# Side-chain changes in a nanobody designed against a SnoaL-like protein

The target is a SnoaL-like protein from Edaphobacter: MLTNLLIIPTVKAAVEALQNVDRDAWNRLFTPKAVLYDDGSPRDLKRFTQESFGRERFICIDRVANNGFYIEGDFRSDESGTFRAYFNFELNDSGRIVRLDIGKVEDVA

The starting nanobody, numbered sequentially along its chain: QVQLVESGGGLVQAGGSLRLSCAASGRLVGIYAFGWFRQAPGKERESVAAISRSGGSTHYADSVKGRFTISRDNSKNTVYLQMNSLKPEDTAVYYCAAGFTLKALLGGGAGYWGQGTQVTVSS

Modelled complex:
Amino acid sequence: MLTNLLIIPTVKAAVEALQNVDRDAWNRLFTPKAVLYDDGSPRDLKRFTQESFGRERFICIDRVANNGFYIEGDFRSDESGTFRAYFNFELNDSGRIVRLDIGKVEDVA
Amino acid sequence: QVQLVESGGGLVQAGGSLRLSCAASGRLVGIYAFGWFRQAPGKERESVAAISRSGGSTHYADSVKGRFTISRDNSKNTVYLQMNSLKPEDTAVYYCAAGFTLKALLGGGAGYWGQGTQVTVSS
């Protein structure tokens, strides 16, 4: 499974929910006031879930950093094609997501 | 996540130089782009300089081009701002910030901020 490198339970559950188009499982992982940033710009988390699930997914996840909270891999969007993406998760003490940062990976050289 | 601590601020005469340091703690600081921002009293915080996670791309505000240099040393988890030919207009609190891309930093999406260090340039 492409989630085999994911060691943080909440991060793994989030990716599995995205990949399985399970909006309810995804929503349960976030706090009510959780925020999403996309390429550094605030984005509405509910609209992201509504618009992206079933239309965007990881093809692979081959880099994990930030003690397991940062993931990077090839990502496919029905609209934008395949590109290298990052997701970074900030959790509260109970393991729920308070902030998610996503976007295209910048220069790697 | 990442914690940022600035140092190297102080009082300096116009024409002088200072080197600011930003010590980054946490795992794999090499996933972050870093920037220096400043805020003078009564003014909006503004970008000063930024550097990509690889160090291959930099950005400078027009007001500091040719005088300030951003650099990073990932082996020491430290980002630097060399400030030369300082002017009284450079007086501000300087903040180190981290984000996942230059675009994120310059677009206001920095996820992590230091506490700031005061730079005062006297005439």

All structures and outcomes here are computed predictions, and none has been measured.

## 1. Ala110→Ser

Ala110→Ser, in CDR3, is predicted to boost binding greatly. The alanine has no steady contact with the target. Serine packs against target Tyr37 and Gly40 and hydrogen-bonds to the Gly40 backbone, while its own backbone bonds to target Arg99. A small hydroxyl seems enough to anchor this part of the loop. The mutant becomes the template, the best design so far, on which further changes are made.

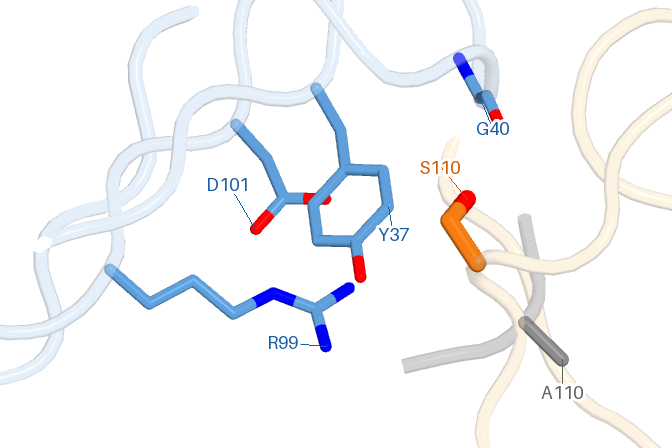
Ala110→Ser, with the old side chain in gray, the new one in orange, and target Tyr37, Gly40, Arg99 and Asp101 in blue. Here and below, any dashes link polar atoms that lie close in one sampled model; the text goes by what most predictions agree on, which may be fewer bonds.

## 2. Ser54→Arg and Ala104→Val

With Ser54→Arg in CDR2 and Ala104→Val in CDR3, the mutant ranks lower. Arginine gives up the serine's hydrogen bond to target Asp107 and, though it packs on target Ala109, brings positive charge near target Arg63. Valine extends the alanine's packing from target Asp39 to Gly40, while binder Ser110 loses its bond to Gly40. Either change could be responsible, and neither is kept.

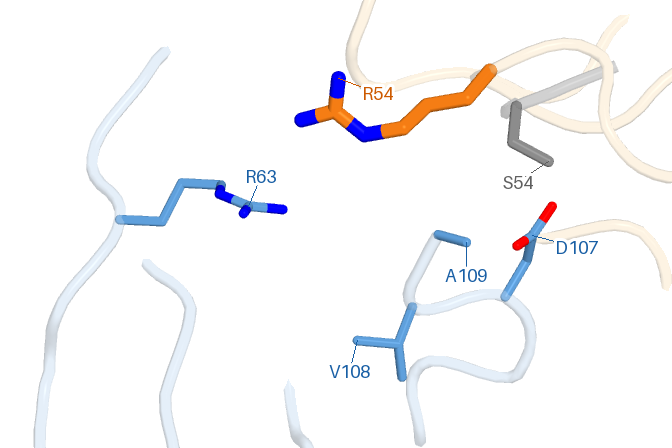
Ser54→Arg near target Arg63, Asp107 and Ala109.

## 3. Leu28→Ser and Gly107→Thr

Combining Leu28→Ser in CDR1 with Gly107→Thr in CDR3 makes the modelled interaction stronger. Leucine only rests against target Asn66, whereas serine hydrogen-bonds to its backbone, plausibly a better use of a polar loop. Binder Arg27 now bonds to Asn66 too, packing on it and on target Asn67. Threonine reaches target Gly40 and Ser41, where glycine had no stable contact. Both changes enter the template, with their contributions unseparated.

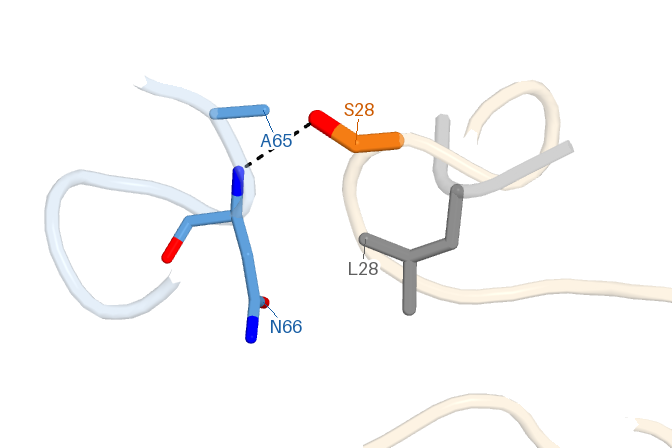
Leu28→Ser beside target Ala65 and Asn66.

## 4. Arg27→Thr and Ser28→Thr

The CDR1 pair Arg27→Thr and Ser28→Thr leaves predicted binding about the same. Both positions lose their hydrogen bonds to target Asn66, with Thr27 packing on target Asn67 and Thr28 on target Ala65. Binder Thr107 also slips off target Gly40 and Ser41. The contacts do not explain why these losses cost so little. The template stands.

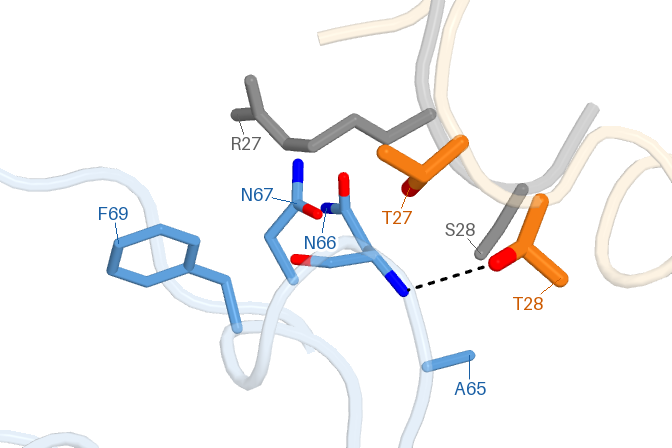
Arg27→Thr and Ser28→Thr with target Ala65, Asn66, Asn67 and Phe69.

## 5. Arg27→Gly and Ile31→Val

The mutant carrying Arg27→Gly and Ile31→Val, both in CDR1, ranks higher. Glycine sheds the arginine's contacts and only grazes target Asn66, while valine packs on target Tyr70 as isoleucine did. The gains are nearby, where binder Tyr32 and the backbone of binder Ser28 now hydrogen-bond to Asn66. Smaller residues may let the loop settle around that asparagine, outweighing the packing lost by binder Leu102 on target Glu106 and by binder Thr107 on target Gly40 and Ser41. Both changes are carried forward.

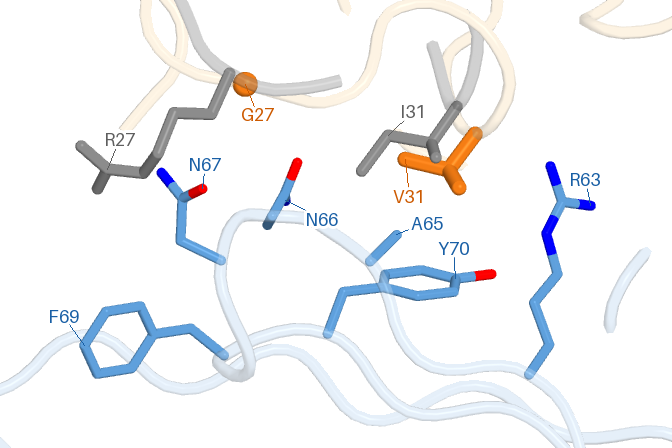
Arg27→Gly and Ile31→Val near target Ala65, Asn66, Asn67 and Tyr70.

## 6. Phe100→Trp and Gly109→Ala

Together, Phe100→Trp and Gly109→Ala in CDR3 are predicted to diminish binding sharply. Tryptophan covers the same target residues as phenylalanine: Tyr70, Tyr86, Asn88 and Asp101. Alanine adds packing on target Pro42, and binder Thr101 on Tyr86. However, binder Tyr32 and the Ser28 backbone lose their bonds to target Asn66, perhaps because the larger ring displaces CDR1. The template is unchanged.

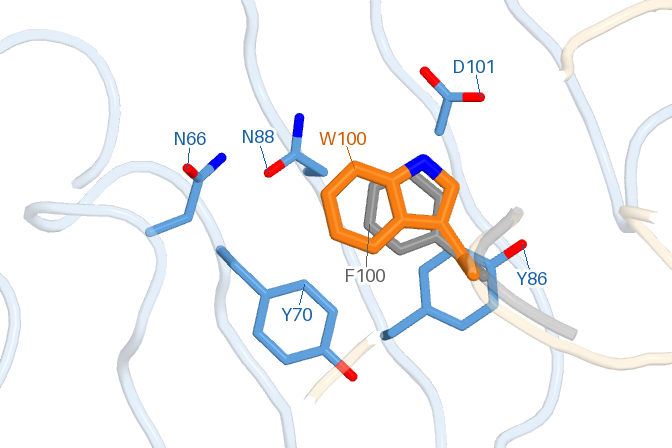
Phe100→Trp among target Asn66, Tyr70, Tyr86, Asn88 and Asp101.

## 7. Ser28→Leu and Ser110→Asn

The modelled interaction gets much weaker with Ser28→Leu and Ser110→Asn. Asparagine reproduces the serine's contacts with target Tyr37, Gly40 and Arg99, so the visible damage lies in CDR1. Leucine, lacking a hydroxyl, packs on target Ala65, as binder Val31 now does, and positions 28 and 32 both lose their hydrogen bonds to target Asn66. That casts suspicion on leucine without clearing asparagine. Both serines stay.

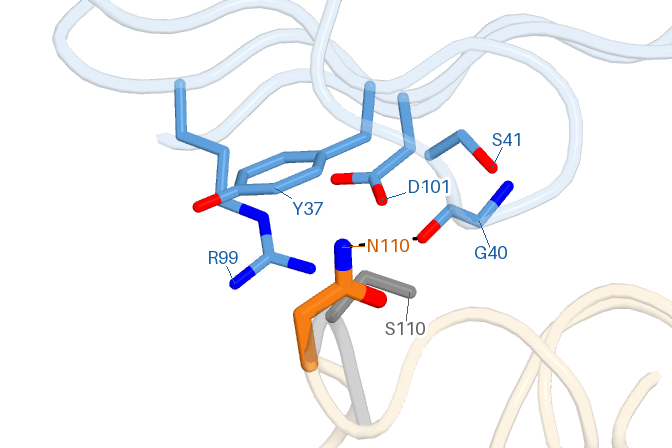
Ser110→Asn beside target Tyr37, Gly40 and Arg99.

## 8. Gly30→Arg and Ser110→Gln

Gly30→Arg in CDR1, paired with Ser110→Gln, ranks lower than the template. Where glycine just brushes target Arg63, arginine sets a like charge beside it. Glutamine keeps the packing on target Tyr37 and the backbone bond to target Arg99, but now holds target Gly40 only backbone to backbone. Repulsion and a poorer fit could both contribute, and the pair is dropped.

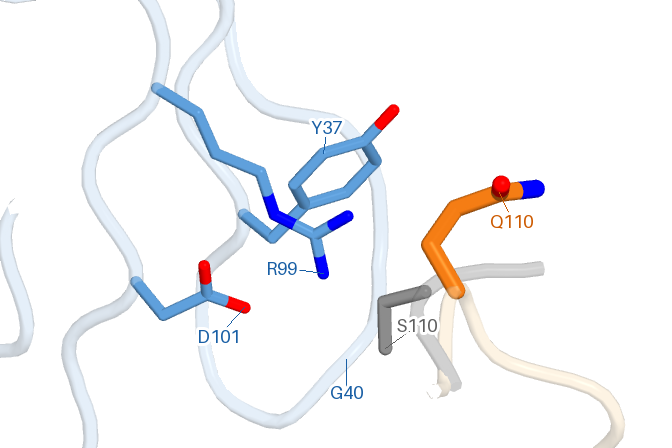
Ser110→Gln beside target Tyr37, Gly40 and Arg99.

## 9. Thr107→Arg

Thr107→Arg, in CDR3, makes no appreciable difference to predicted binding. Threonine has no steady partner in this template, whereas arginine packs on target Gly40 and Ser41 and hydrogen-bonds to Ser41 and the target Asp39 backbone. These contacts may only repay the cost of ordering and partly desolvating a long, charged side chain. Threonine remains.

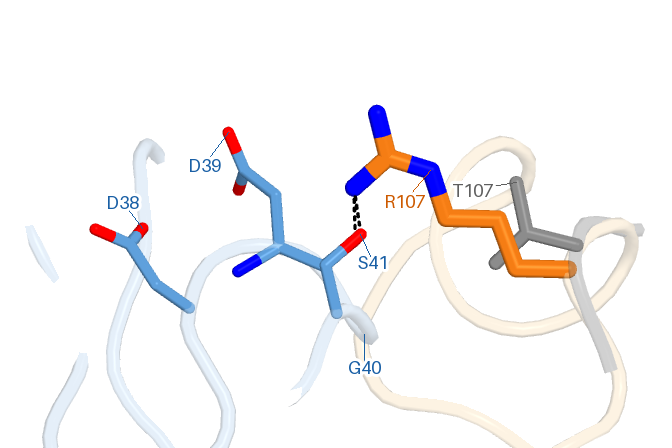
Thr107→Arg along target Asp38, Asp39, Gly40 and Ser41.

## 10. Tyr112→Phe

With Tyr112→Phe in CDR3, the mutant ranks about level with the template. Removing the hydroxyl removes the hydrogen bond to target Glu90, but the ring still packs on target Arg99. The bond evidently adds little, perhaps because water serves the glutamate equally well. Tyrosine is retained.

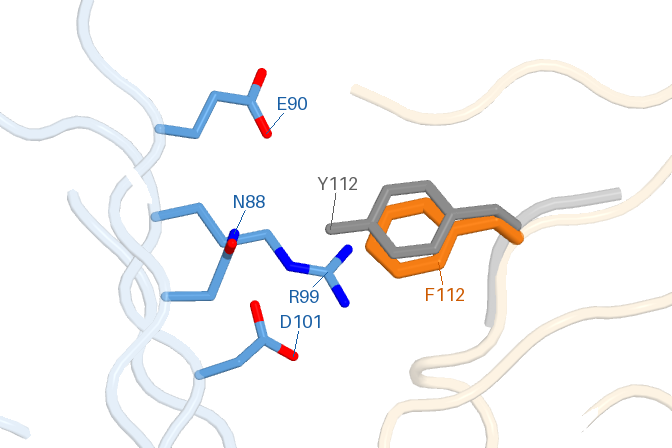
Tyr112→Phe near target Glu90 and Arg99.

## 11. Ser28→Leu and Val31→Ile

Restoring the starting residues through Ser28→Leu and Val31→Ile is predicted to diminish binding greatly. Both larger side chains pack on target Ala65, and isoleucine keeps the contact with target Tyr70. As in mutant 7, which also carries Leu28, binder positions 28 and 32 lose their hydrogen bonds to target Asn66. Hydrophobic bulk appears a poor exchange for that polar network, and the template stands.

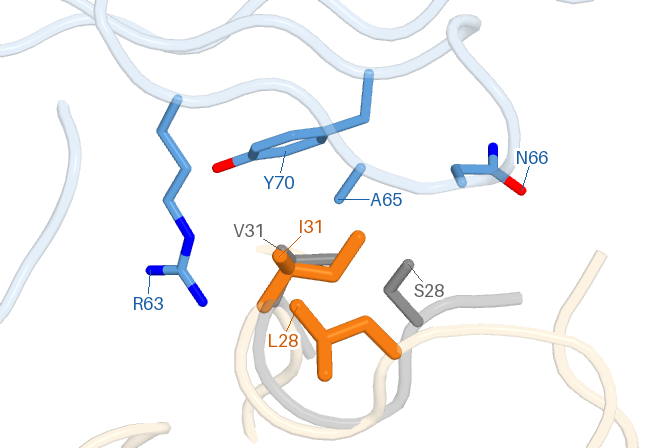
Ser28→Leu and Val31→Ile with target Ala65, Asn66 and Tyr70.

## 12. Phe100→Lys and Lys103→Asn

The CDR3 changes Phe100→Lys and Lys103→Asn give a mutant that ranks far lower. It cannot be placed reliably on the target, so its contacts are unknown. In the template, Phe100 lies on the patch around target Tyr70 and Tyr86, while Lys103 forms a salt bridge with target Asp39 and a backbone bond to target Glu106. Losing the ring, the salt bridge or both could explain the drop. Neither change is kept.

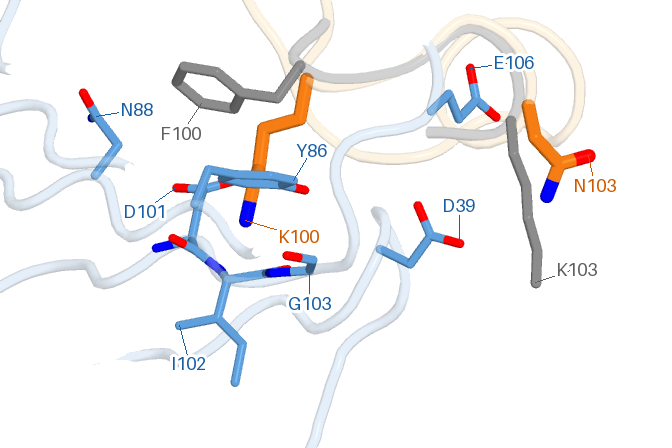
Phe100→Lys and Lys103→Asn, laid onto the template's pose, near target Asp39, Tyr86, Asp101 and Glu106.

## 13. Tyr32→Asp and Ser110→Arg

Tyr32→Asp in CDR1 and Ser110→Arg leave the modelled interaction much weaker. The short aspartate loses the tyrosine's bond to target Asn66 and finds no steady replacement. Arginine abandons target Tyr37 and Gly40 and packs against the like-charged target Arg99, keeping its backbone bond there. Binder Ser28 also releases Asn66, and binder Arg53 its bond to target Tyr70. New packing by binder Thr101 on target Tyr86 and binder Ala104 on target Asp39 apparently cannot compensate. Both changes are discarded.

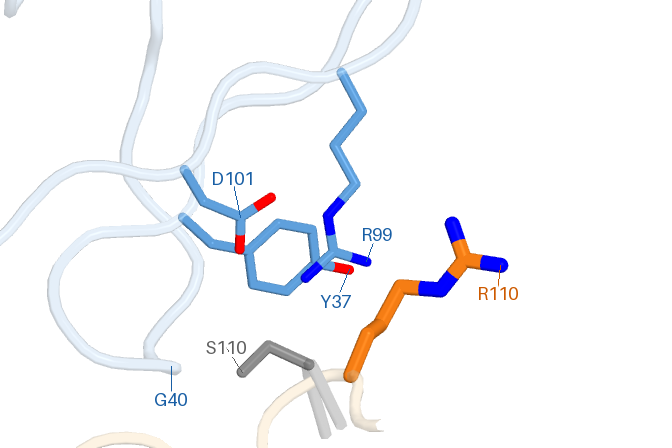
Ser110→Arg beside target Tyr37, Gly40 and Arg99.

## 14. Val31→Ile and Ser110→Phe

The pairing of Val31→Ile and Ser110→Phe is predicted to diminish binding. Phenylalanine packs on target Tyr37 and Arg99 but, with no hydroxyl, bonds to target Gly40 only through its backbone, and the backbone bond to Arg99 goes. Isoleucine still meets target Tyr70, yet binder Tyr32 and the Ser28 backbone let go of target Asn66. Added bulk at either site may be the cause, and the template is retained.

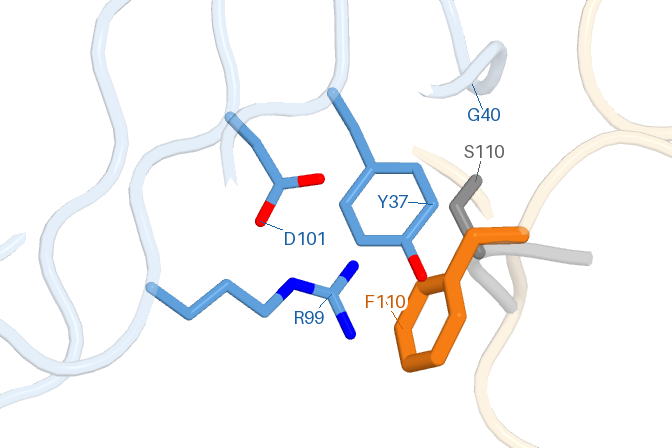
Ser110→Phe beside target Tyr37, Gly40 and Arg99.

## 15. Gly109→Ala

On its own, Gly109→Ala leaves the modelled interaction essentially unchanged. Glycine has no stable contact, and alanine merely skims target Tyr37, Gly40 and Pro42. Since the methyl group is tolerated, the large loss in mutant 6 probably comes from Trp100. Glycine stays.

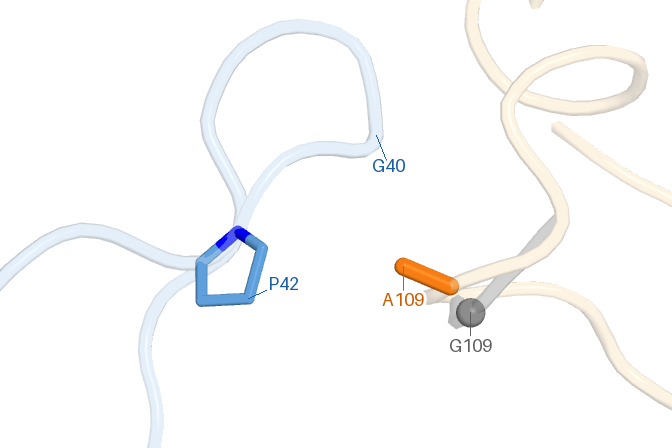
Gly109→Ala near target Gly40 and Pro42.

## 16. Phe100→Asn and Ser110→Asp

With Phe100→Asn and Ser110→Asp, the mutant ranks far below the template. No trustworthy binding mode emerges. Asparagine presumably cannot replace the ring's broad packing on target Tyr70 and Tyr86. Aspartate, unlike serine, normally cannot donate a hydrogen bond, which may matter at target Gly40. The two effects cannot be separated, and neither change is adopted.

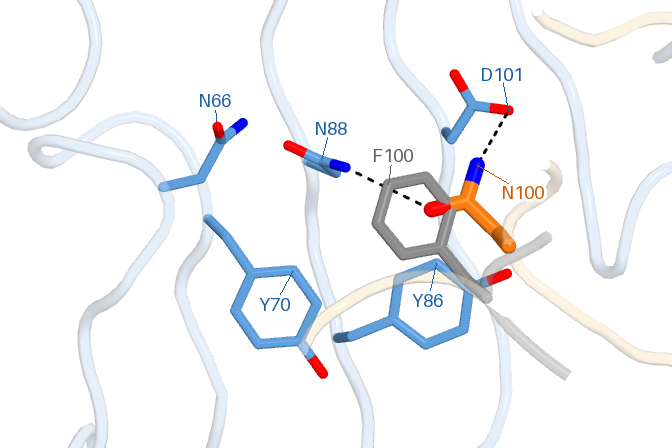
Phe100→Asn among target Tyr70, Tyr86, Asn88 and Asp101.

## 17. Ser110→Ile

The single change Ser110→Ile makes the modelled interaction weaker. The serine's hydrogen bonds and its packing on target Tyr37 and Gly40 all disappear, leaving only a glancing contact with target Arg99. A branched, nonpolar side chain seems unable to settle into this site, which supports the reading of mutant 1. Serine is kept.

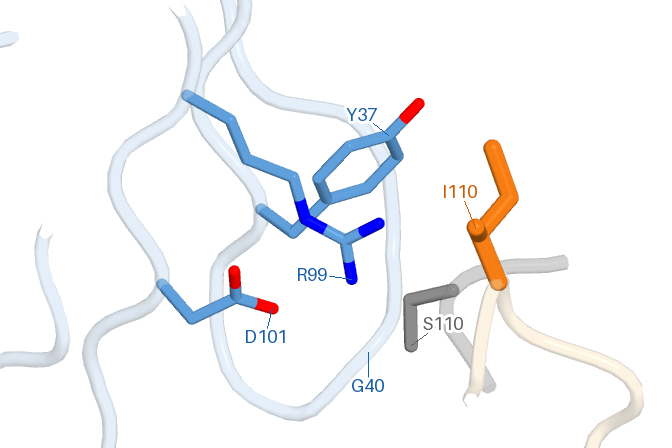
Ser110→Ile beside target Tyr37, Gly40 and Arg99.

## 18. Val31→Asn and Ser110→Ala

Val31→Asn with Ser110→Ala is predicted to diminish binding severely. The mutant's position on the target is too uncertain to read contacts from. Alanine undoes the change behind the large gain in mutant 1, and asparagine puts a polar amide where valine packed on target Tyr70. The reversion alone might account for much of the loss, so the asparagine's share is unclear. Neither is retained.

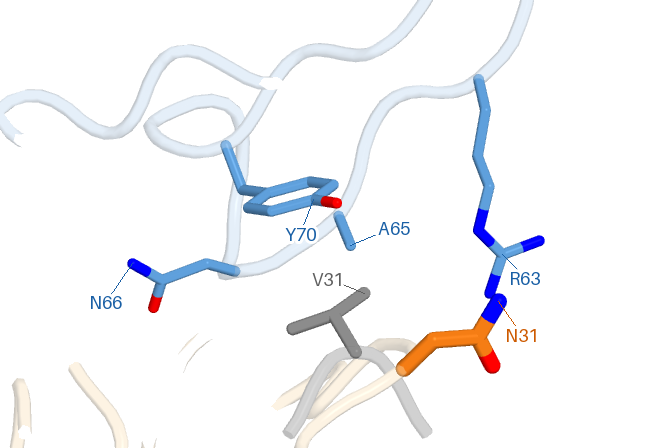
Val31→Asn near target Arg63, Ala65, Asn66 and Tyr70.

## What this target wants from a binder

The best design is mutant 5, which carries Arg27→Gly, Leu28→Ser, Ile31→Val, Gly107→Thr and Ala110→Ser. It ranks far higher than the starting nanobody, and its interface is predicted with confidence.

Its sequence is: QVQLVESGGGLVQAGGSLRLSCAASGGSVGVYAFGWFRQAPGKERESVAAISRSGGSTHYADSVKGRFTISRDNSKNTVYLQMNSLKPEDTAVYYCAAGFTLKALLTGGSGYWGQGTQVTVSS

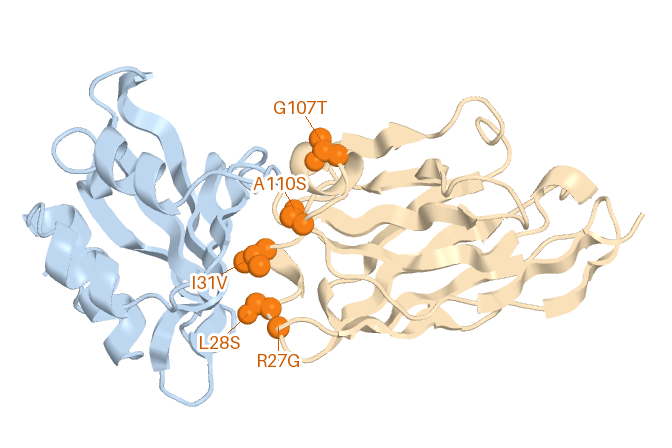
The final complex, with the target in pale blue, the binder in pale orange, and side chains that differ from the start as orange spheres.

In CDR3, the predictions most clearly favor serine at 110, small and able to hydrogen-bond to the target Gly40 backbone beside Tyr37 and Arg99. At 100 they favor phenylalanine against target Tyr70, Tyr86, Asn88 and Asp101, although every replacement came with a second change. In CDR1 they favor a compact loop, with Gly27, Ser28 and Tyr32 arranged around target Asn66 and Val31 on target Tyr70.

Other binder residues contribute polar contacts that were never tested singly. Lys103 and Thr101 engage target Asp39, the Leu102 and Lys103 backbones bond to target Glu106, Arg53 pairs with target Glu72, and Ser52 and Ser54 bond to target Asp107. Binder positions 107, 109 and 112 tolerate the single changes tried, without gain.

The predictions weigh against leucine at binder position 28, a larger ring or a polar residue at 100, and bulky or nonpolar residues at 110. Mutants adding arginine near target Arg63 or Arg99 also rank lower, though always with another change present. Overall, they favor small side chains that let the loops make their hydrogen bonds over larger ones that simply touch more of the target.